User: The target is the DUF6894 domain-containing protein from Rhizobium rosettiformans.

Target sequence: MFYFDIRTEVCTIPDVEGIFMPTADHAIREAQLAARDMVIEAIMRETAIDGTTIEVRDEAGNIVEAVPLTSVIKFGHPHSASGT

Starting nanobody: QVQLQESGGGLVQAGGSLRLSCATSTHTFRTHDMAWFRQAPGKEREFVAVLRAKTGSTDYANSVKNRFTISRDNAKNTVYLQMNSLKPEDTAVYYCAAWEGRRFPLIAALFLNWGQGTQVTVSS

The predicted pose of the binder on its target:
């Protein structure tokens, strides 16, 4: 079981349900995908992206990864014809 | 647009009890997780309790477990916070909060809907 807490400049919103994921790497990948969704929503609503961070916690309460929303933004966007 | 109307704050002696209320629309009540946060002067706003829209499950901050109870009245679209055995350190402005009840509380971080807050003061 992994938990995805949301830390903002105002508060931390705990994930009290959690979700089963086979590994920490799966949980971290999911947090990165969720951060992308939050960035997209912020853009669509013209909302500033503050210091919001997704904190991935295991069942023991250890933070296995922190995913700031800004960490999923890559500058120099590839166009459809471009590779890495 | 989410509208949250808090009530029930006031002055109470230590060891006393108080019940806060947060009323909202039928749509919000059915689709949003609802929570209480509190903020003491000079401190960050902290989580107190949450009630999930879909499951009705609840959870609490460790500092208030066994003293506070979050509940709901579906007929009134109202969430309550029953606060028992109050201590001076419970003195704060209490905020009702709501966010869309998604699997992750992700949208809540950007679009948290707050009430205006209600003052709770616990005298010793």
């Amino acid at each position: 079981m992994f938990y995805f807490d949301i830390r903002t400049e105002v508060c931390t919103i705990p994930d009290v349900e959690g979700i089963f994921m086979p590994t920490a790497d799966h949980a971290i990948r999911e947090a990165q995908l969720a951060a992308r969704d939050m960035v997209i929503e912020a853009i669509m609503r013209e909302t500033a992206i503050d210091g919001t961070t997704i904190e991935v916690r295991d069942e023991a309460g250890n933070i296995v990864e922190a995913v700031p929303l800004t960490s999923v933004i890559k500058f120099g966007h590839p166009h459809s014809a471009s590779g890495t | 647009q989410v509208q949250l109307q808090e009530s029930g704050g006031g002055l109470v002696q230590a060891g006393g009890s108080l019940r806060l209320s947060c009323a909202t629309s039928t749509h919000t009540f059915r689709t949003h997780d609802m929570a209480w946060f509190r903020q003491a002067p000079g401190k960050e706003r902290e989580f107190v309790a949450v009630l999930r829209a879909k499951t009705g499950s609840t959870d609490y901050a460790n500092s208030v477990k066994n003293r506070f109870t979050i509940s709901r009245d579906n007929a009134k679209n109202t969430v309550y916070l029953q606060m028992n055995s109050l201590k001076p350190e419970d003195t704060a402005v209490y905020y009702c909060a709501a966010w869309e009840g998604r699997r992750f509380p992700l949208i809540a971080a950007l679009f948290l809907n707050w009430g205006q807050g209600t003052q709770v003061t616990v005298s010793s």

All structures and binding changes here are computed predictions, unconfirmed by measurement.

Numbering each chain sequentially, what does the first step, F111Y in the binder's CDR3, do?

Expert: F111Y underperforms the starting design in silico. Neither has a reliable pose, so contacts cannot say why. The start remains the template, the best design so far.

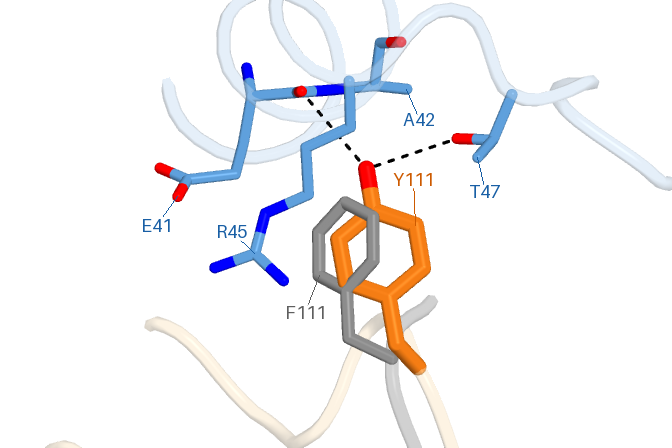
F111Y near target E41, A42, R45 and T47, with the old side chain gray, the new one orange and target residues blue. Only one of the repeated predictions is pictured each time, with dashes for its possible hydrogen bonds; the text goes by what most predictions agree on, which may be fewer bonds.

User: What about R103Y in the same loop?

Expert: Computed binding goes down. Tyrosine removes a positive charge, but there is no trustworthy pose to show whether that matters.

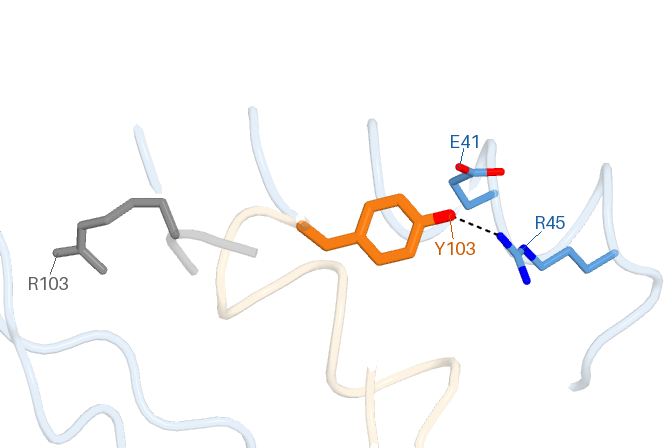
R103Y near target E41 and R45, with the old binder laid onto the new pose.

User: And R103K, L110N and F111H together?

Expert: They underperform in silico. Two hydrophobic CDR3 side chains become more polar, and the binder's placement stays uncertain.

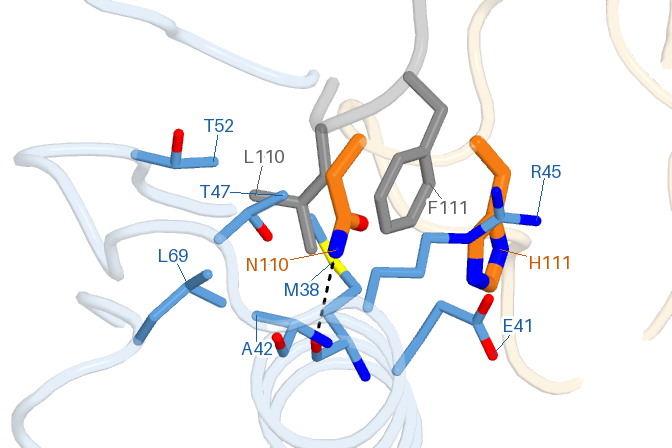
L110N and F111H near target M38, E41 and R45.

User: How do W99Q, R103Y and P105T fare?

Expert: Computed binding drops with these CDR3 substitutions, again without a dependable pose to explain it.

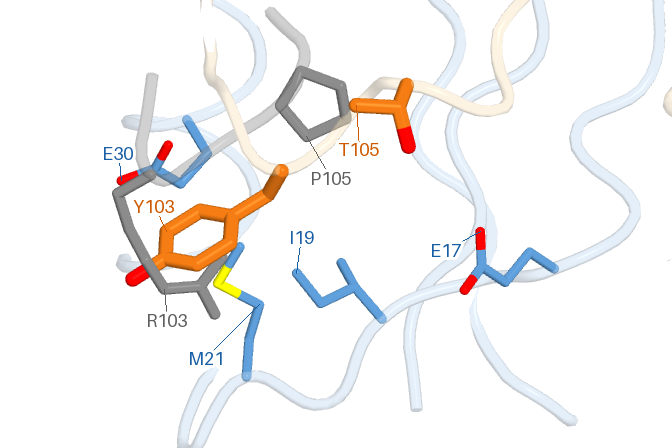
R103Y and P105T near target E17, I19 and E30, with the old binder superimposed on the new pose.

User: What about R103K, A108Q and F111N?

Expert: This set underperforms in silico too. Its contacts are unresolved, and the start is still the template.

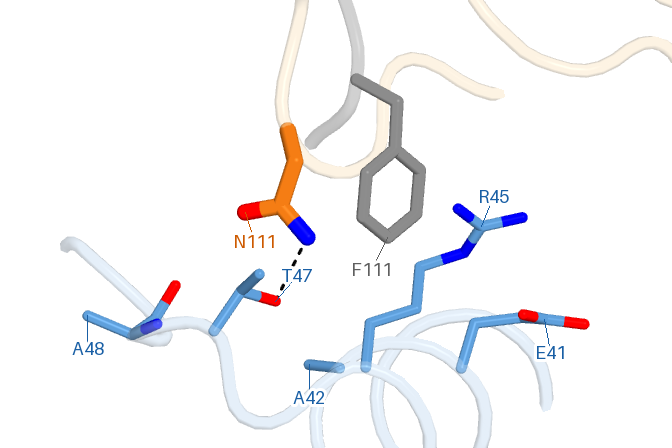
F111N near target E41, A42 and R45.

User: What does D59W do in CDR2?

Expert: D59W outperforms the start in silico and becomes the template. A credible pose emerges, with W59 against target V16 and E17. The indole can cover valine and glutamate's aliphatic stem, whereas aspartate offers little nonpolar surface and may be repelled by E17.

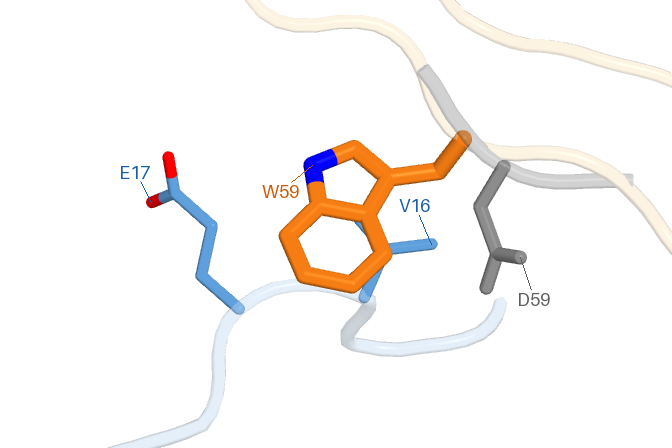
D59W beside target V16 and E17.

User: Next come F104H, L106G and F111P in CDR3. What happens?

Expert: Computed binding goes up, and all three carry forward. H104 keeps phenylalanine's contact with target I19. G106 gives up leucine's packing on target A34 and only grazes D15 and E17. Where F111 lies against target E41, A42, R45 and T47, P111 retains R45.

The pose also shifts, bringing binder I107 onto target F4. Glycine and proline may reshape the loop, though no substitution is isolated.

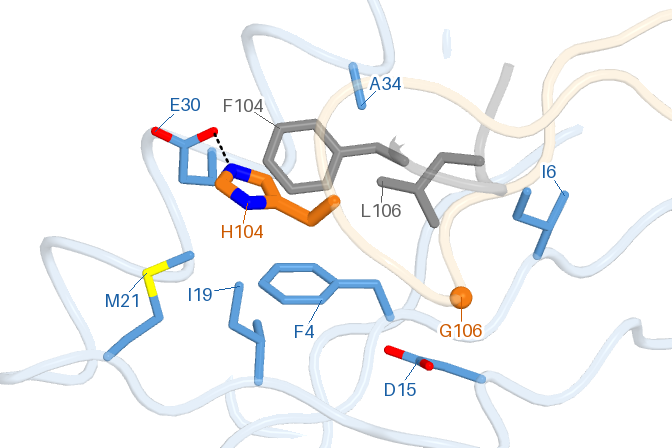
F104H and L106G near target F4, D15, I19 and A34.

User: And R52L in CDR2, with G101A and I107F in CDR3?

Expert: The trio outperforms the template in silico and replaces it. R52's salt bridge to target E17 gives way to L52 packing against V16 and E17, plausibly extending the hydrophobic patch at binder W59. Position 101 has no lasting contact either way. F107 has none either, losing isoleucine's hold on target F4 and M38, so contacts explain the gain only partly.

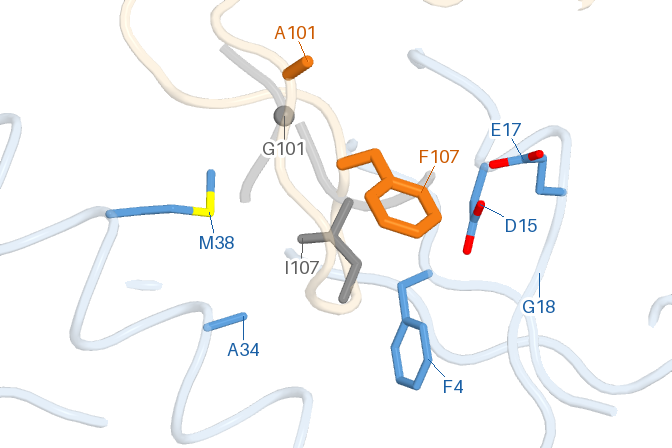
I107F and G101A with target F4, E17, A34 and M38.

User: What follows from W59R, W99I and A108F?

Expert: Computed binding falls sharply, and no reliable pose remains. In the template, W59 covers target V16 and E17, while W99 and A108 meet target I13. Losing both indoles or crowding position 108 could be responsible.

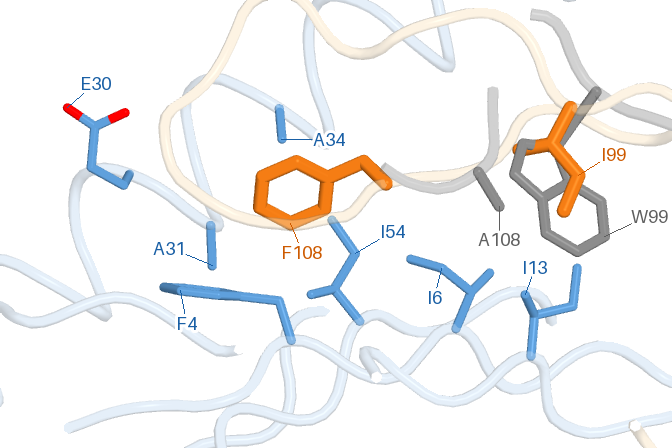
A108F and W99I near target F4, I6 and I13.

User: How about H104M alone?

Expert: Computed binding is about level, so the template stays. Histidine's hydrogen bond to target E30 is exchanged for methionine packing on target F4, and binder F107 reaches target I6 and I54. The nonpolar gains may offset the polar loss.

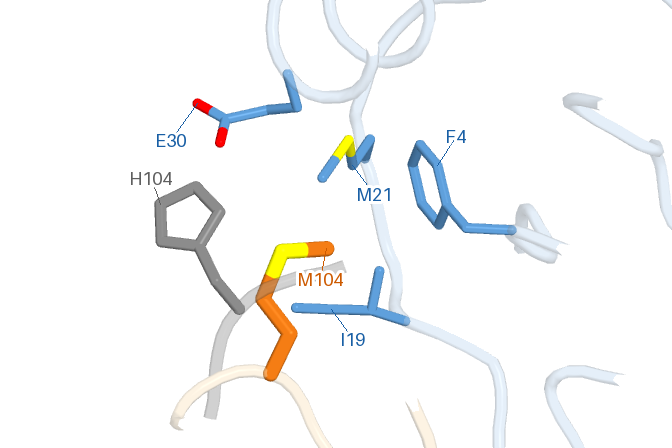
H104M among target F4, I19, M21 and E30.

User: What do L52W, A108K and L110D do?

Expert: They underperform by a wide margin in silico, leaving the pose uncertain. The template's L52 rests on target V16 and E17, A108 on target I13, and L110 on target M38. Charges probably suit those last two hydrophobic partners poorly, and tryptophan may be too large at 52.

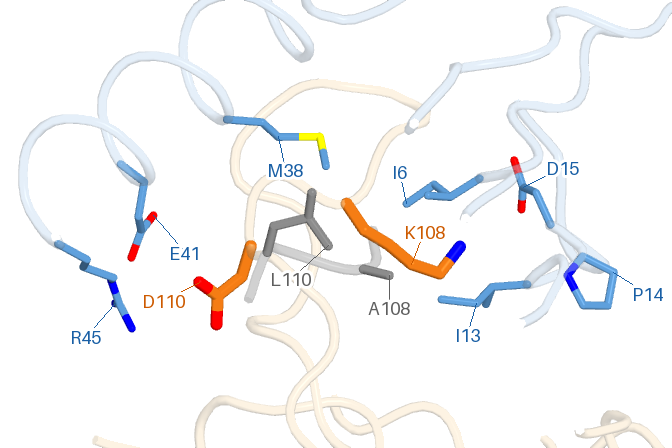
L110D and A108K near target I13, M38 and E41.

User: And T55S in CDR2?

Expert: It performs much like the template in silico and is not kept. Both side chains only brush target E17, so threonine's methyl group seems to matter little.

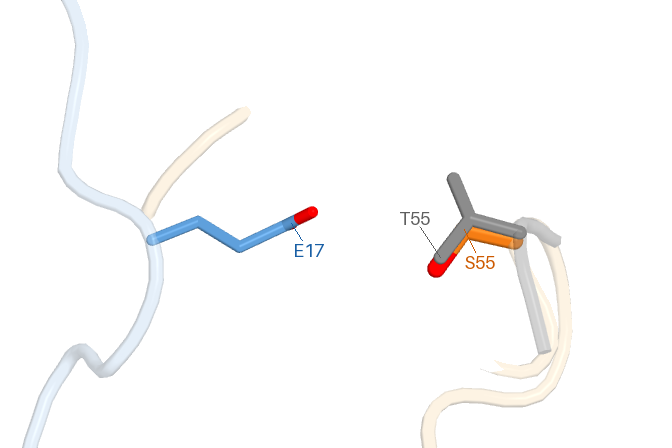
T55S beside target E17.

User: What if T55S comes with W59D and F107Y?

Expert: Computed binding goes down steeply. S55 hydrogen-bonds to target E17 and Y107 meets target M38, but D59 keeps only target V16, and binder P111 leaves target R45. Reversing the earlier D59W gain is a likely cause, though not isolated here.

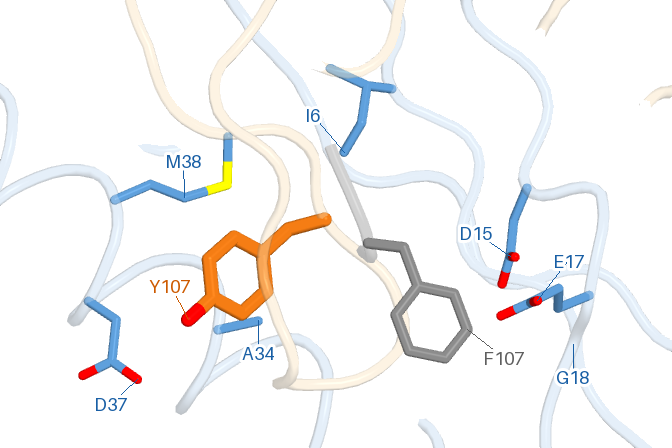
F107Y near target I6, A34 and M38.

User: And W59D with G106L and P111L?

Expert: This step greatly underperforms in silico. D59 again loses the packing on target E17. L106 merely skims target F4 and I6, as glycine does in this template, plus A34. L111 lets go of target R45, and salt bridges vanish between binder E100 and target R45 and between binder R102 and target E41. Both loops thus give up contacts.

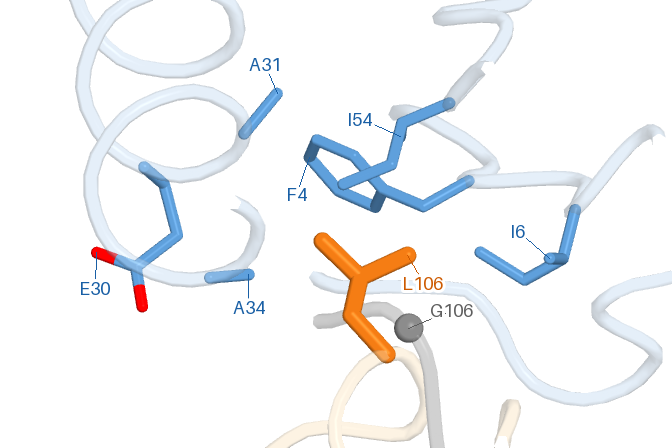
G106L near target F4, I6 and A34.

User: Does R30D in CDR1 matter?

Expert: Computed binding hardly moves, and the template is unchanged. Neither residue steadily touches the target, which probably explains why reversing the charge is tolerated.

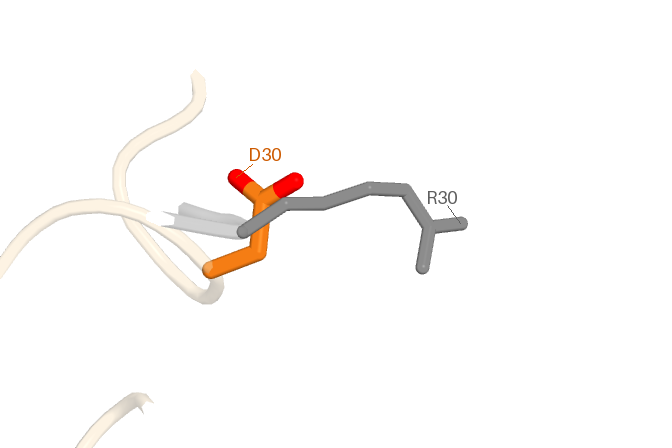
R30D, with no target residue close enough to draw.

User: What about W59D, H104F and P105K?

Expert: In silico, they underperform heavily. D59 retains only target V16, F104 forfeits the hydrogen bond to target E30, and K105 loses proline's packing on target F4. A new hydrogen bond from binder T55 to target E17 apparently cannot compensate.

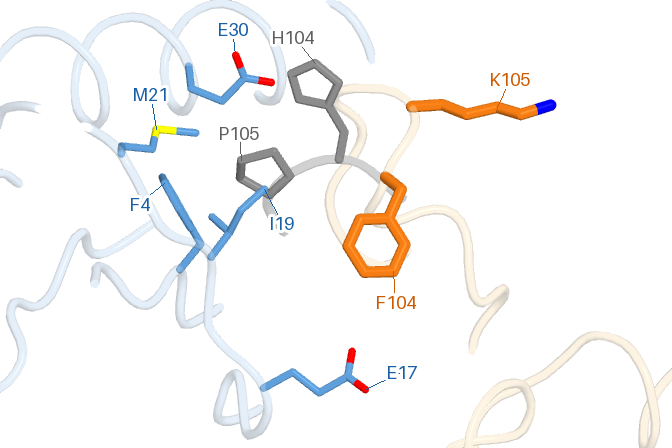
H104F and P105K near target F4, I19 and E30.

User: How do T55V, R102G and L112S compare?

Expert: Computed binding goes down. V55 loses a faint touch on target E17, G102 the salt bridge to target E41, and S112 the packing on target I13, which a small polar side chain is ill suited to cover. Binder P111 also leaves target R45. Any of these could contribute.

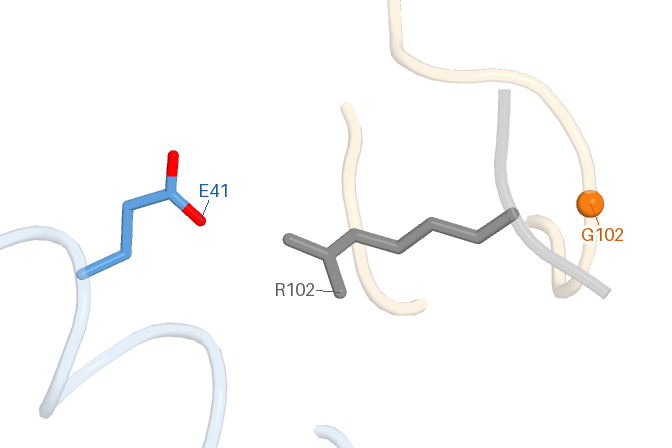
R102G beside target E41.

User: And H104K?

Expert: H104K roughly matches the template in silico and is not adopted. The hydrogen bond to target E30 disappears, while binder framework residue W114 picks up target V10. As with methionine, that bond looks dispensable.

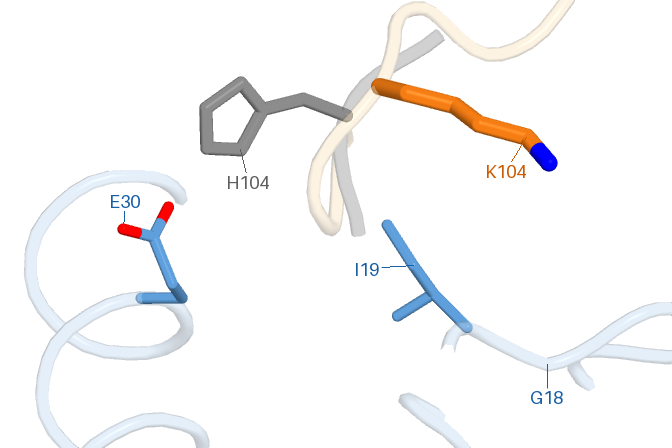
H104K near target G18, I19 and E30.

User: What about F29S in CDR1, with R102G and L112I in CDR3?

Expert: Computed binding rises, making this the template. Position 29 has no steady contact before or after. G102 loses the salt bridge to target E41, but I112, unlike serine, preserves packing on target I13. Binder R103 gains a salt bridge to target E30 and lies along E30 and L33. Binder E100 loses both its salt bridge to target R45 and its like-charge approach to target E41. Since R102G appears in both a gain and a loss, its own effect is unclear.

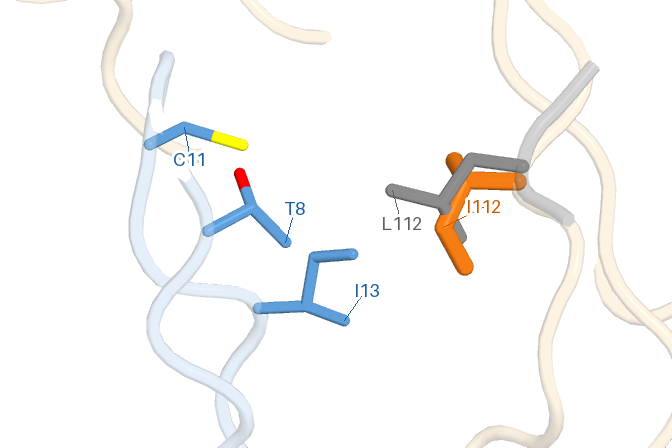
L112I near target T8, C11 and I13.

User: Which design is best overall?

Expert: This latest template, which far outperforms the start in silico and has a confidently predicted interface. It carries F29S, R52L, D59W, G101A, R102G, F104H, L106G, I107F, F111P and L112I.

Final sequence: QVQLQESGGGLVQAGGSLRLSCATSTHTSRTHDMAWFRQAPGKEREFVAVLLAKTGSTWYANSVKNRFTISRDNAKNTVYLQMNSLKPEDTAVYYCAAWEAGRHPGFAALPINWGQGTQVTVSS

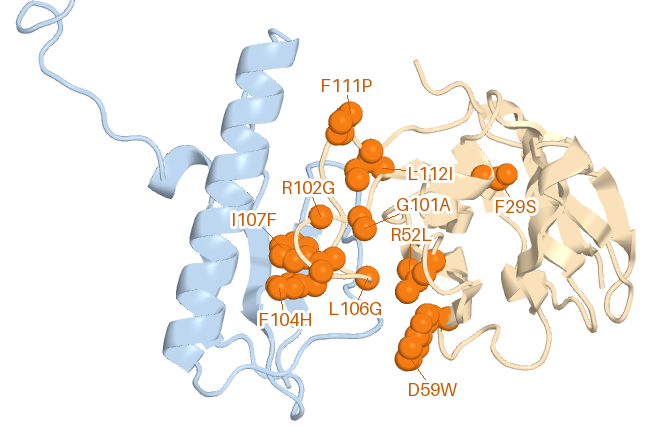
The final complex, with the target pale blue, the binder pale orange and side chains that differ from the start as orange spheres.

User: What does this target want from a binder?

Expert: The predictions favor hydrophobic coverage supported by complementary charges. The clearest preference is tryptophan at binder position 59, which joins L52 over target V16 and E17, with binder F47 and V50 also on V16. Target I13 takes the binder's aromatic or aliphatic F37, W99 and I112.

In CDR3, F107 ends up against target F4, I6, A34 and I54, L110 against target M38, and P111 against target R45. Binder R103 pairs with target E30 and D37, and framework E44 with target R7. Support for these comes from modelled contacts and grouped substitutions, so it is less direct. Binder position 104 accepts histidine, methionine or lysine.

The predictions argue against charged residues at binder position 59 and, more tentatively, against charges at 105, 108 and 110, bulk at 108, tryptophan at 52 and serine at 112.